# Designing an antibody against DNA polymerase III subunit theta

A surface that mixes opposite charges is awkward to bind, because a side chain that suits one neighbor can repel the next. This site on DNA polymerase III subunit theta from Dickeya posed that problem, with arginines and lysines interspersed among acidic residues and nonpolar, proline-containing loops.

Target sequence: MYNIAEKTEDERNKINVDLAASGVAYRERLNIPVIPKDIEEKQPEYLKTYFRERLEHYRQVSKTLPKADSPEYASMRDDVPPSK

Starting antibody Fv: VH: QVQLQQSDAELVKPGASVKISCKASGYDFTYFNMHWAKQKPEQGLEWIGYIDPDNGYTKYNEKFKGKATLTADKSSSTAYMQLNSLTSEDSAVYFCKRSIYGHWGQGTTLTVSS VL: DIQMTQSPASLSVSVGETVTITCRASENIKGWLAWYQQKQGKSPQLLVYAASELVDGVPSRFSGSGSGTQYSLKINSLQSEDFGSYYCQHIKRIPTTFGGGTRLEIK

Predicted complex (target, then binder):
């Protein structure tokens, strides 16, 4: 019997690693300090290579955003406090 | 591991030009802007400007327009700052830095002496 | 341009004491402020961003606070490795500017 309502532990771990990688890439792009190695060290050992691959993937995706220290974001800093 | 390796200290005469290099490693060079700062001995820090190494766009502090020229070479992952018409006021330690906060290079000391 | 006035310019203290360094901006910078530590002969290192956010790996004895035009860096229970120079920087807009620095020395 196939229980589609539950994800395997491996599938859940990969989803969590994927979210962690995307978080690092977007913090980098938005110039919010992050240490990628510290985040990598929190991942399950067997998924650390997967984390690094996903991080590189999200770094490429985040290139569609302007860099946080570019002119596009200057007017935002006049109106809002920094993200945390 | 992110590293910004700057070129060696320079001793030059007034009126000369110098080109300071900043070689990036451990990350995608085009992913971040490269900023430059000046620190005079016993004094504070000044922001010079930045370059977007992806497209060559530059922004300068007005105080450094005409003094500093920023360039970048994607193929070598190296940013450059050229300083022209040197005077003793240009004697300082110059830093490259990744992004506006950023990881900093080790600094390049420029001494302009008669 | 936004000017940053940092005080004190220097401070002589003993290990174990508590230190407060302040920066005043010439206009409201809405928390767009960073603090750096620079040890002798080294490049600056980021301690605090967004006025109060401690960079991962920085000891919890450091804290940043403030809003508007007035910001502070506090070092509780000073350690021997904390001596050096400290700078604030606003990043509200271009040109970004730094405070004049505070040299923290052993008494």
């Amino acid at each position: 019997m196939y229980n589609i309502a539950e994800k395997t532990e491996d599938e859940r771990n990969k989803i969590n690693v994927d979210l962690a990688a995307s978080g690092v890439a977007y913090r980098e792009r938005l110039n919010i300090p992050v240490i990628p190695k510290d985040i990598e060290e929190k991942q399950p050992e067997y998924l650390k290579t997967y984390f690094r691959e996903r991080l590189e993937h999200y770094r490429q995706v985040s290139k569609t955003l302007p860099k946080a220290d570019s002119p596009e974001y200057a007017s935002m800093r006049d109106d809002v406090p920094p993200s945390k | 591991q992110v590293q910004l390796q700057q070129s060696d200290a320079e001793l030059v005469k007034p009126g000369a030009s110098v080109k300071i290099s900043c070689k990036a490693s451990g990350y995608d060079f085009t992913y971040f802007n490269m900023h430059w700062a000046k620190q005079k001995p016993e004094q504070g820090l000044e922001w010079i400007g930045y370059i977007d190494p992806d497209n060559g766009y530059t922004k300068y502090n007005e105080k450094f327009k005409g003094k500093a020229t920023l360039t970048a070479d994607k193929s070598s992952s190296t940013a450059y700052m050229q300083l022209n018409s040197l005077t003793s006021e240009d004697s300082a330690v110059y830093f490259c830095k990744r992004s506006i906060y950023g990881h900093w290079g080790q600094g390049t000391t420029l001494t302009v002496s008669s | 341009d936004i000017q940053m006035t940092q005080s004190p310019a220097s401070l002589s203290v003993s290990v174990g004491e508590t230190v407060t360094i302040t920066c005043r901006a010439s206009e409201n910078i809405k928390g767009w402020l960073a603090w750096y530590q620079q040890k002798q002969g080294k490049s600056p290192q980021l301690l605090v961003y967004a006025a109060s956010e401690l960079v991962d790996g920085v000891p919890s004895r450091f804290s940043g606070s403030g809003s508007g035009t007035q910001y502070s860096l506090k070092i509780n229970s000073l350690q021997s490795e904390d001596f050096g120079s400290y700078y604030c920087q606003h990043i509200k807009r271009i040109p970004t500017t730094f405070g004049g620095g505070t040299r923290l020395e052993i008494k």

Every structure and binding outcome here was computed, not measured. Antibody residues are labeled heavy or light and numbered sequentially along each chain. Each design was built from the best sequence so far, called the parent sequence, and compared with it.

1. The first design combined heavy T30R, Y31L and Y101V. Heavy T30 had made a backbone hydrogen bond to target K67, and heavy Y101 had touched target N31. Heavy Y31, in CDR-H1, had nestled among target E28, R29, R59 and K63, hydrogen bonding to A25, R29 and S62. In this variant, predicted binding was far weaker than in the parent sequence. No reliable pose emerged; losing the well-connected ring at heavy 31 was a plausible cause.

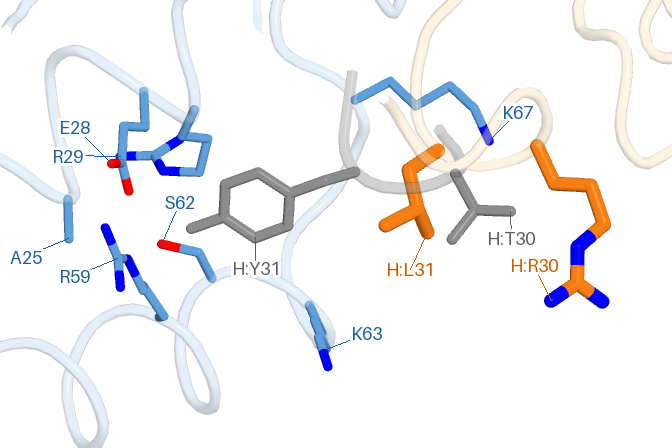
Heavy Y31L and T30R near target E28, R29, R59 and K67, with old side chains gray, new ones orange and target residues blue. In every panel, a dashed line is a polar contact in that particular model; the discussion ignores those that don't recur across predictions.

2. Heavy T30K and D54E lengthened two residues near target K67, which the threonine had bonded through its backbone and the aspartate had only grazed. They yielded a binder predicted to grip less firmly than the parent sequence. Its placement was too uncertain to show why.

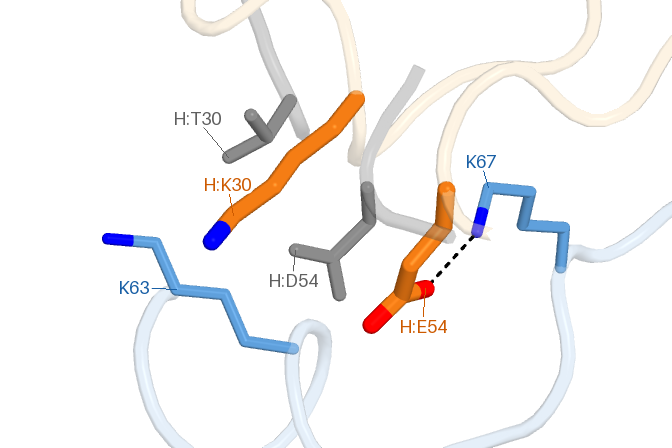
Heavy T30K and D54E beside target K63 and K67.

3. Heavy Y31F removed the hydroxyl from the ring lying against target R29 and R59, while light G31L and S52T enlarged residues that had brushed target P82 and K84, respectively. Predicted affinity improved, and all three substitutions entered the parent sequence. Heavy F31 kept the packing and the backbone bond to target R29, but lost the bonds to A25 and S62, suggesting those were dispensable. Light L31 rested on target P82, and light T52 made no lasting contact. No single substitution could be credited.

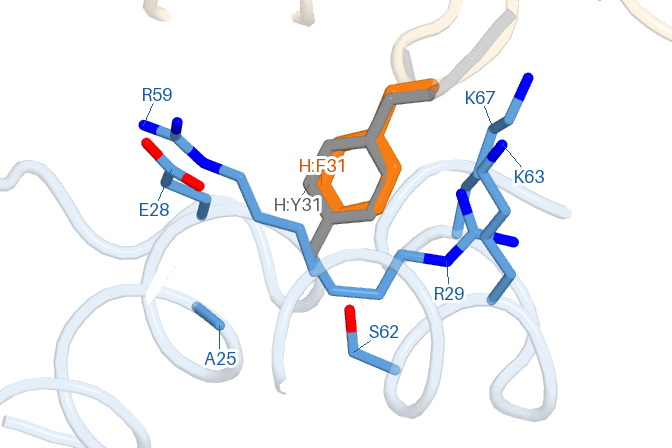
Heavy Y31F among target A25, E28, R29, R59, S62 and K63.

4. Heavy F31L and F32M replaced two rings that had both touched target E28, and light L31I reshaped the residue against target P82. Given these substitutions, the variant was expected to fall far short of the parent sequence in binding. It had no dependable pose. Flexible chains may have been poor replacements for flat aromatic faces.

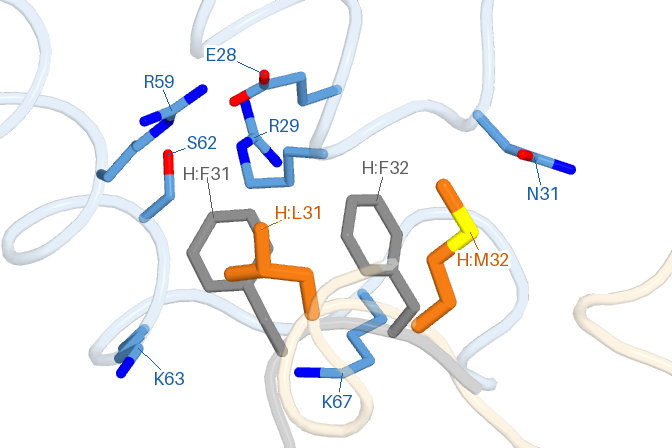
Heavy F31L and F32M near target E28, R29, R59 and K63.

5. Heavy Y101Q changed a CDR-H3 residue then resting on target P33. Light W32E replaced the CDR-L1 tryptophan that had spanned target R77, V80, P81 and P82 and hydrogen bonded to the target backbone. Per the model, the pair probably impaired recognition severely. The geometry was unresolved, but a small carboxylate seemed unlikely to replace the broad indole surface.

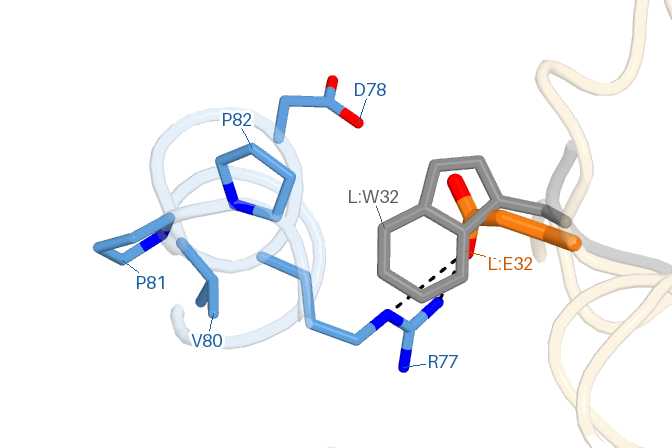
Light W32E beside target R77, V80, P81 and P82.

6. Heavy N33L removed an amide that had hydrogen bonded to target K67 and D69, and heavy I100P altered a residue skimming target N31 and D69. In the prediction, they appeared to compromise binding badly. No convincing complex formed. Leucine's inability to make side-chain hydrogen bonds, or proline's constraint on CDR-H3, could have been responsible.

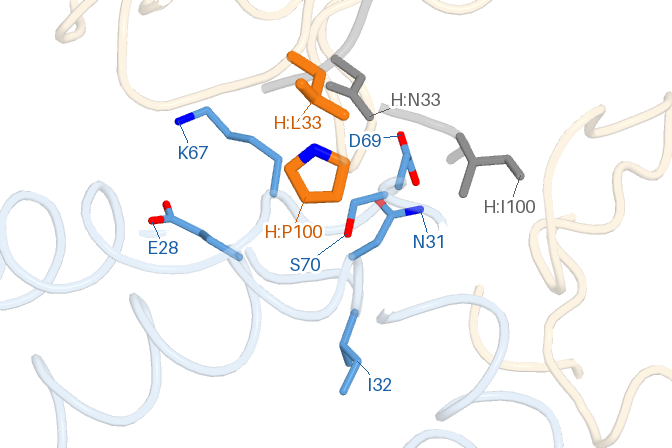
Heavy N33L and I100P near target N31, K67 and D69.

7. Heavy Y50D and Y57T replaced two CDR-H2 tyrosines, the first bonded to the backbone of target D69 and the second lying against P71. In this variant, the modeled association was weaker than in the parent sequence. Heavy D50 put a negative charge near target D69, and heavy T57 made no stable contact. Heavy K59 picked up the bond to that backbone, but heavy N33 lost its bond to target D69, among other shifts. Repulsion and lost packing probably both contributed.

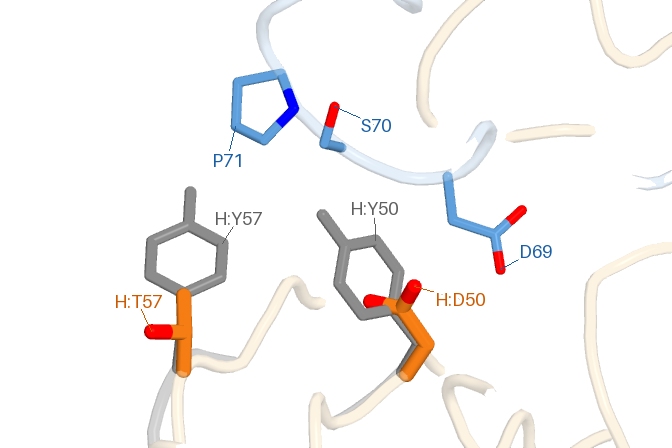
Heavy Y50D and Y57T beside target D69, S70 and P71.

8. Heavy Y57D put an acid where tyrosine had met target P71, while heavy S99R enlarged a serine in faint contact with target N31 and D69. The resulting binder was predicted to hold the target far less firmly than the parent sequence. It could not be placed reliably. Arginine may have been too bulky, despite the acid nearby.

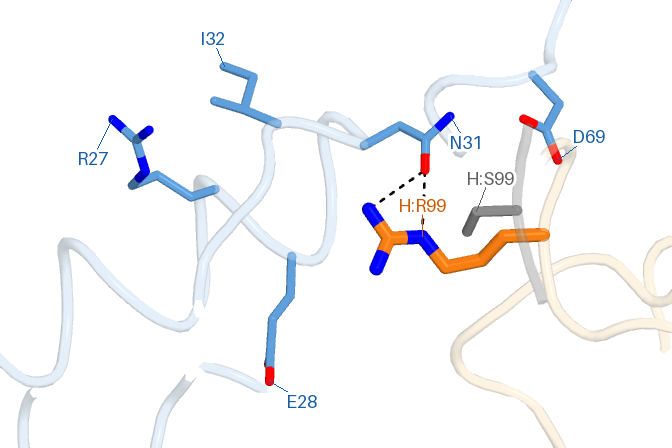
Heavy S99R near target E28, N31 and D69.

9. Light K30R and L31V were conservative CDR-L1 substitutions. The lysine had leaned on target D78 and bonded to its backbone, while the leucine had covered target P82. Computed affinity diminished sharply versus the parent sequence. With no trustworthy pose, contacts could not explain so large a loss.

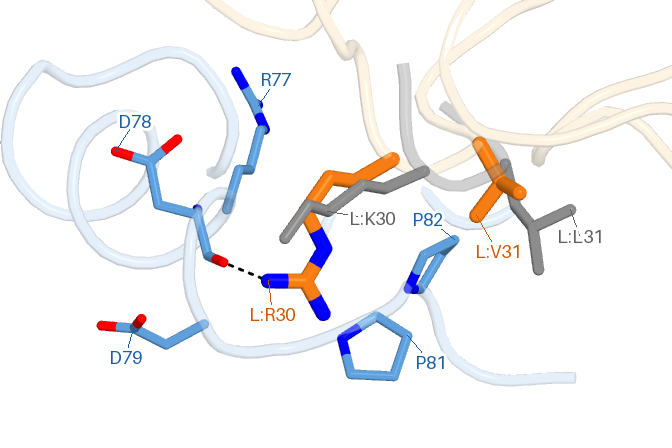
Light K30R and L31V beside target D78, D79 and P82.

10. Heavy S99D and light L31K introduced charges where serine had grazed target N31 and D69 and leucine had met target P82. With both, the variant was expected to bind far less well than the parent sequence. Its arrangement remained uncertain, though repulsion between heavy D99 and target D69 was a reasonable suspect.

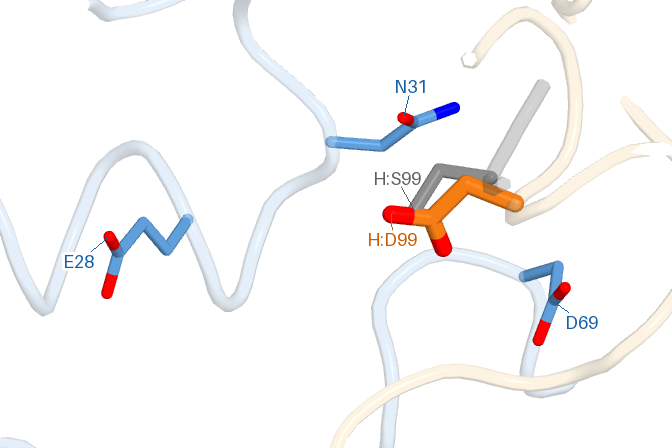
Heavy S99D near target E28, N31 and D69.

11. Heavy F31W enlarged the ring among target E28, R29, R59 and K63, and heavy D52F replaced a salt-bridge partner of target K67. According to the model, recognition probably suffered greatly. No clear binding mode emerged. Crowding by the indole, loss of the charge pair, or both might have accounted for it.

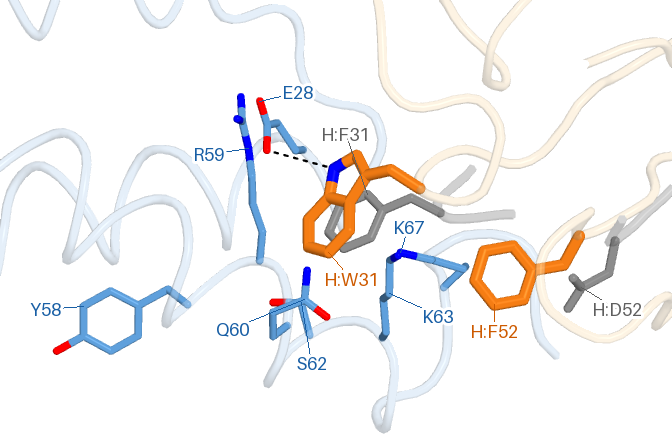
Heavy F31W and D52F near target E28, R59, K63 and K67.

12. Heavy Y101E exchanged the ring on target P33 for an acid, and light I94L changed a CDR-L3 residue without a persistent target contact. The pair appeared to boost predicted binding greatly and joined the parent sequence. Heavy E101 made a backbone hydrogen bond to target N31, while light L94 still lacked a regular partner. Heavy D54 gained a salt bridge to target K67 and heavy S99 a hydrogen bond to target D69, although some contacts disappeared, including heavy Y57 against target P71. The benefit may have come from the loops resettling, since the glutamate itself formed no salt bridge.

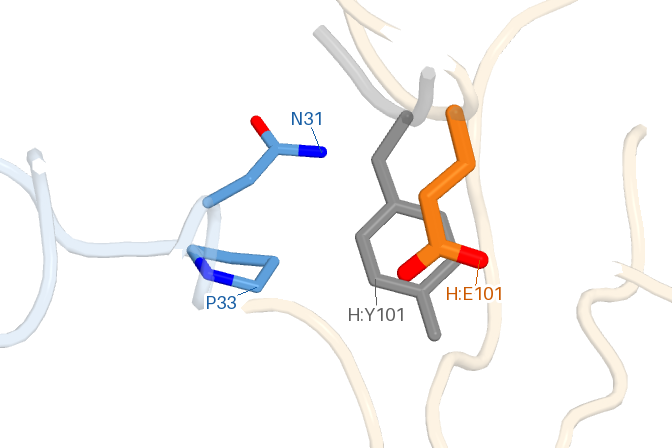
Heavy Y101E beside target N31 and P33.

13. Heavy D54P replaced the acid newly paired with target K67. Light Y49H changed a framework tyrosine that had bonded to target R27 and lain across I32 and P33. In this variant, the computed interaction was much weaker than in the parent sequence. The pose was unreliable, but losing a charge pair while shrinking a packing surface could have loosened both chains.

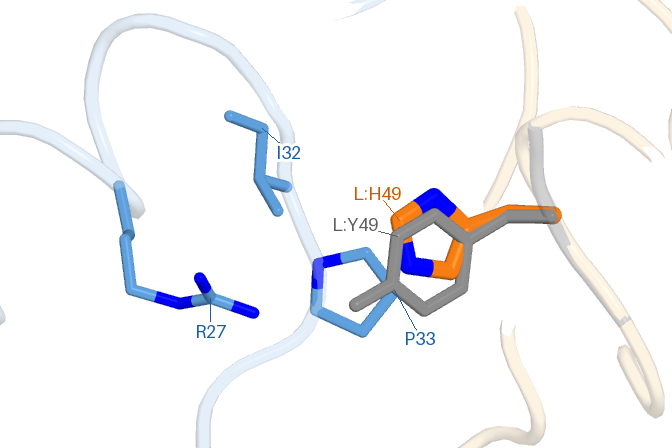
Light Y49H, laid onto the parent's pose, near target R27, I32 and P33.

14. Heavy D52G and D54E altered both CDR-H2 aspartates that had formed salt bridges with target K67. They produced a binder with a far looser predicted grip than the parent sequence. Heavy G52 scarcely reached that lysine, heavy E54 had no consistent contact, and heavy T30 lost its backbone bond to it. Keeping one negative charge nearby was apparently not enough.

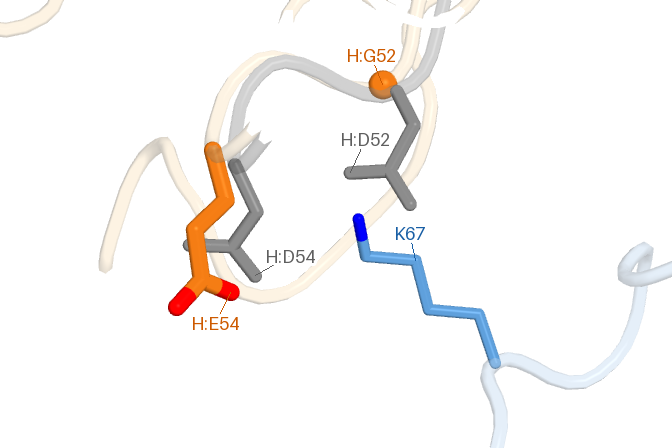
Heavy D52G and D54E around target K67.

15. Heavy N33S shortened a hydrogen-bond partner of target D69, and light W32F shrank the ring that had covered target R77, V80, P81 and P82. Modeled affinity fell steeply against the parent sequence. No pose was well supported. Serine may have lacked reach, and phenylalanine had no ring NH to offer the backbone of target V80.

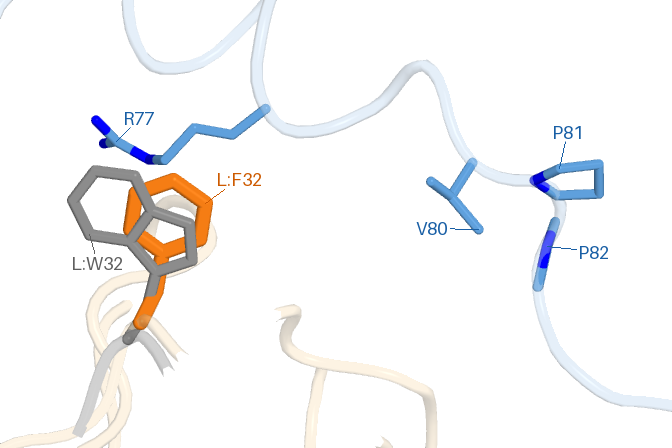
Light W32F against target R77, V80, P81 and P82.

16. Heavy F31L removed the ring seated among target E28, R29, R59 and K63, while heavy N33E replaced the amide bonded to target D69. Given this pair, binding was expected to trail the parent sequence by a wide margin. The complex was poorly defined; lost aromatic packing and repulsion between acids were both plausible causes.

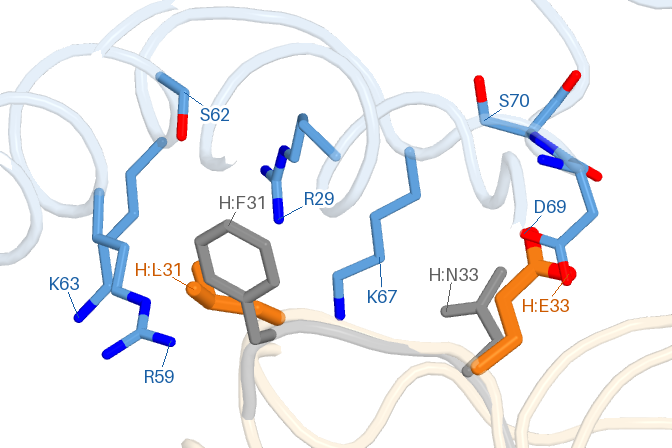
Heavy F31L and N33E, laid onto the parent's pose, near target R29, R59, K63 and D69.

17. Heavy F32Y added a hydroxyl to the ring against target E28, and light L31G restored glycine where leucine had met target P82. Per the model, these substitutions probably enhanced recognition, and both were kept. Heavy Y32 retained its packing and gained a hydrogen bond to the backbone of target E28. Light G31 only brushed target P82, while light K92 regained a backbone bond to target R77. The added bonds may have outweighed any packing lost with leucine.

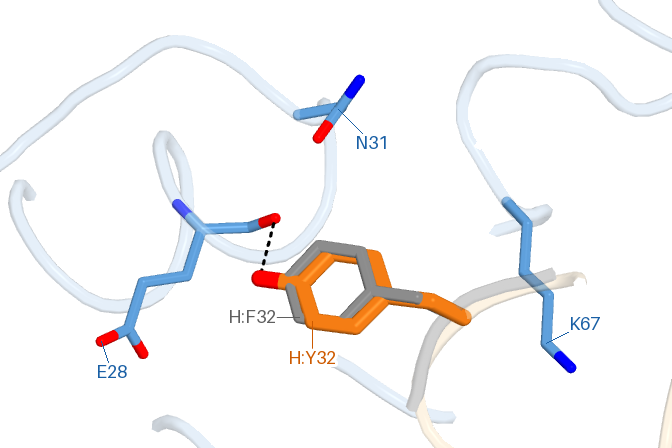
Heavy F32Y near target E28, N31 and K67.

Design 17 was the best overall, with far stronger predicted binding than the start. It carried heavy Y31F, F32Y and Y101E, plus light S52T and I94L.

Final sequence: VH: QVQLQQSDAELVKPGASVKISCKASGYDFTFYNMHWAKQKPEQGLEWIGYIDPDNGYTKYNEKFKGKATLTADKSSSTAYMQLNSLTSEDSAVYFCKRSIEGHWGQGTTLTVSS VL: DIQMTQSPASLSVSVGETVTITCRASENIKGWLAWYQQKQGKSPQLLVYAATELVDGVPSRFSGSGSGTQYSLKINSLQSEDFGSYYCQHIKRLPTTFGGGTRLEIK

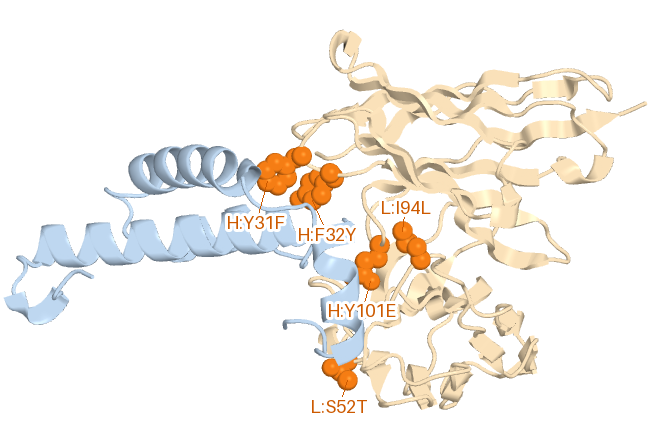
The final complex, with the target pale blue, the binder pale orange and side chains that differ from the start as orange spheres.

Because substitutions always came in groups, the preferences of individual positions remained inferences. The predictions favored two aromatic anchors: phenylalanine at heavy 31, among target E28, R29, R59 and K63, and tryptophan at light 32, across target R77, P81 and P82. Tyrosines at heavy 32 and light 49 added packing, while light K30 and K92 met target D78.

They also favored short, well-placed polar groups: aspartates at heavy 52 and 54 for target K67, and heavy N33, H35 and S99 as hydrogen-bond partners for target D69. Glutamate at heavy 101 accompanied the largest gain. The changes to avoid, by these predictions, were acids close to target D69, bulk at heavy 99, loss of the aspartates around target K67, and replacement of either anchor with a different-sized ring or a nonaromatic side chain.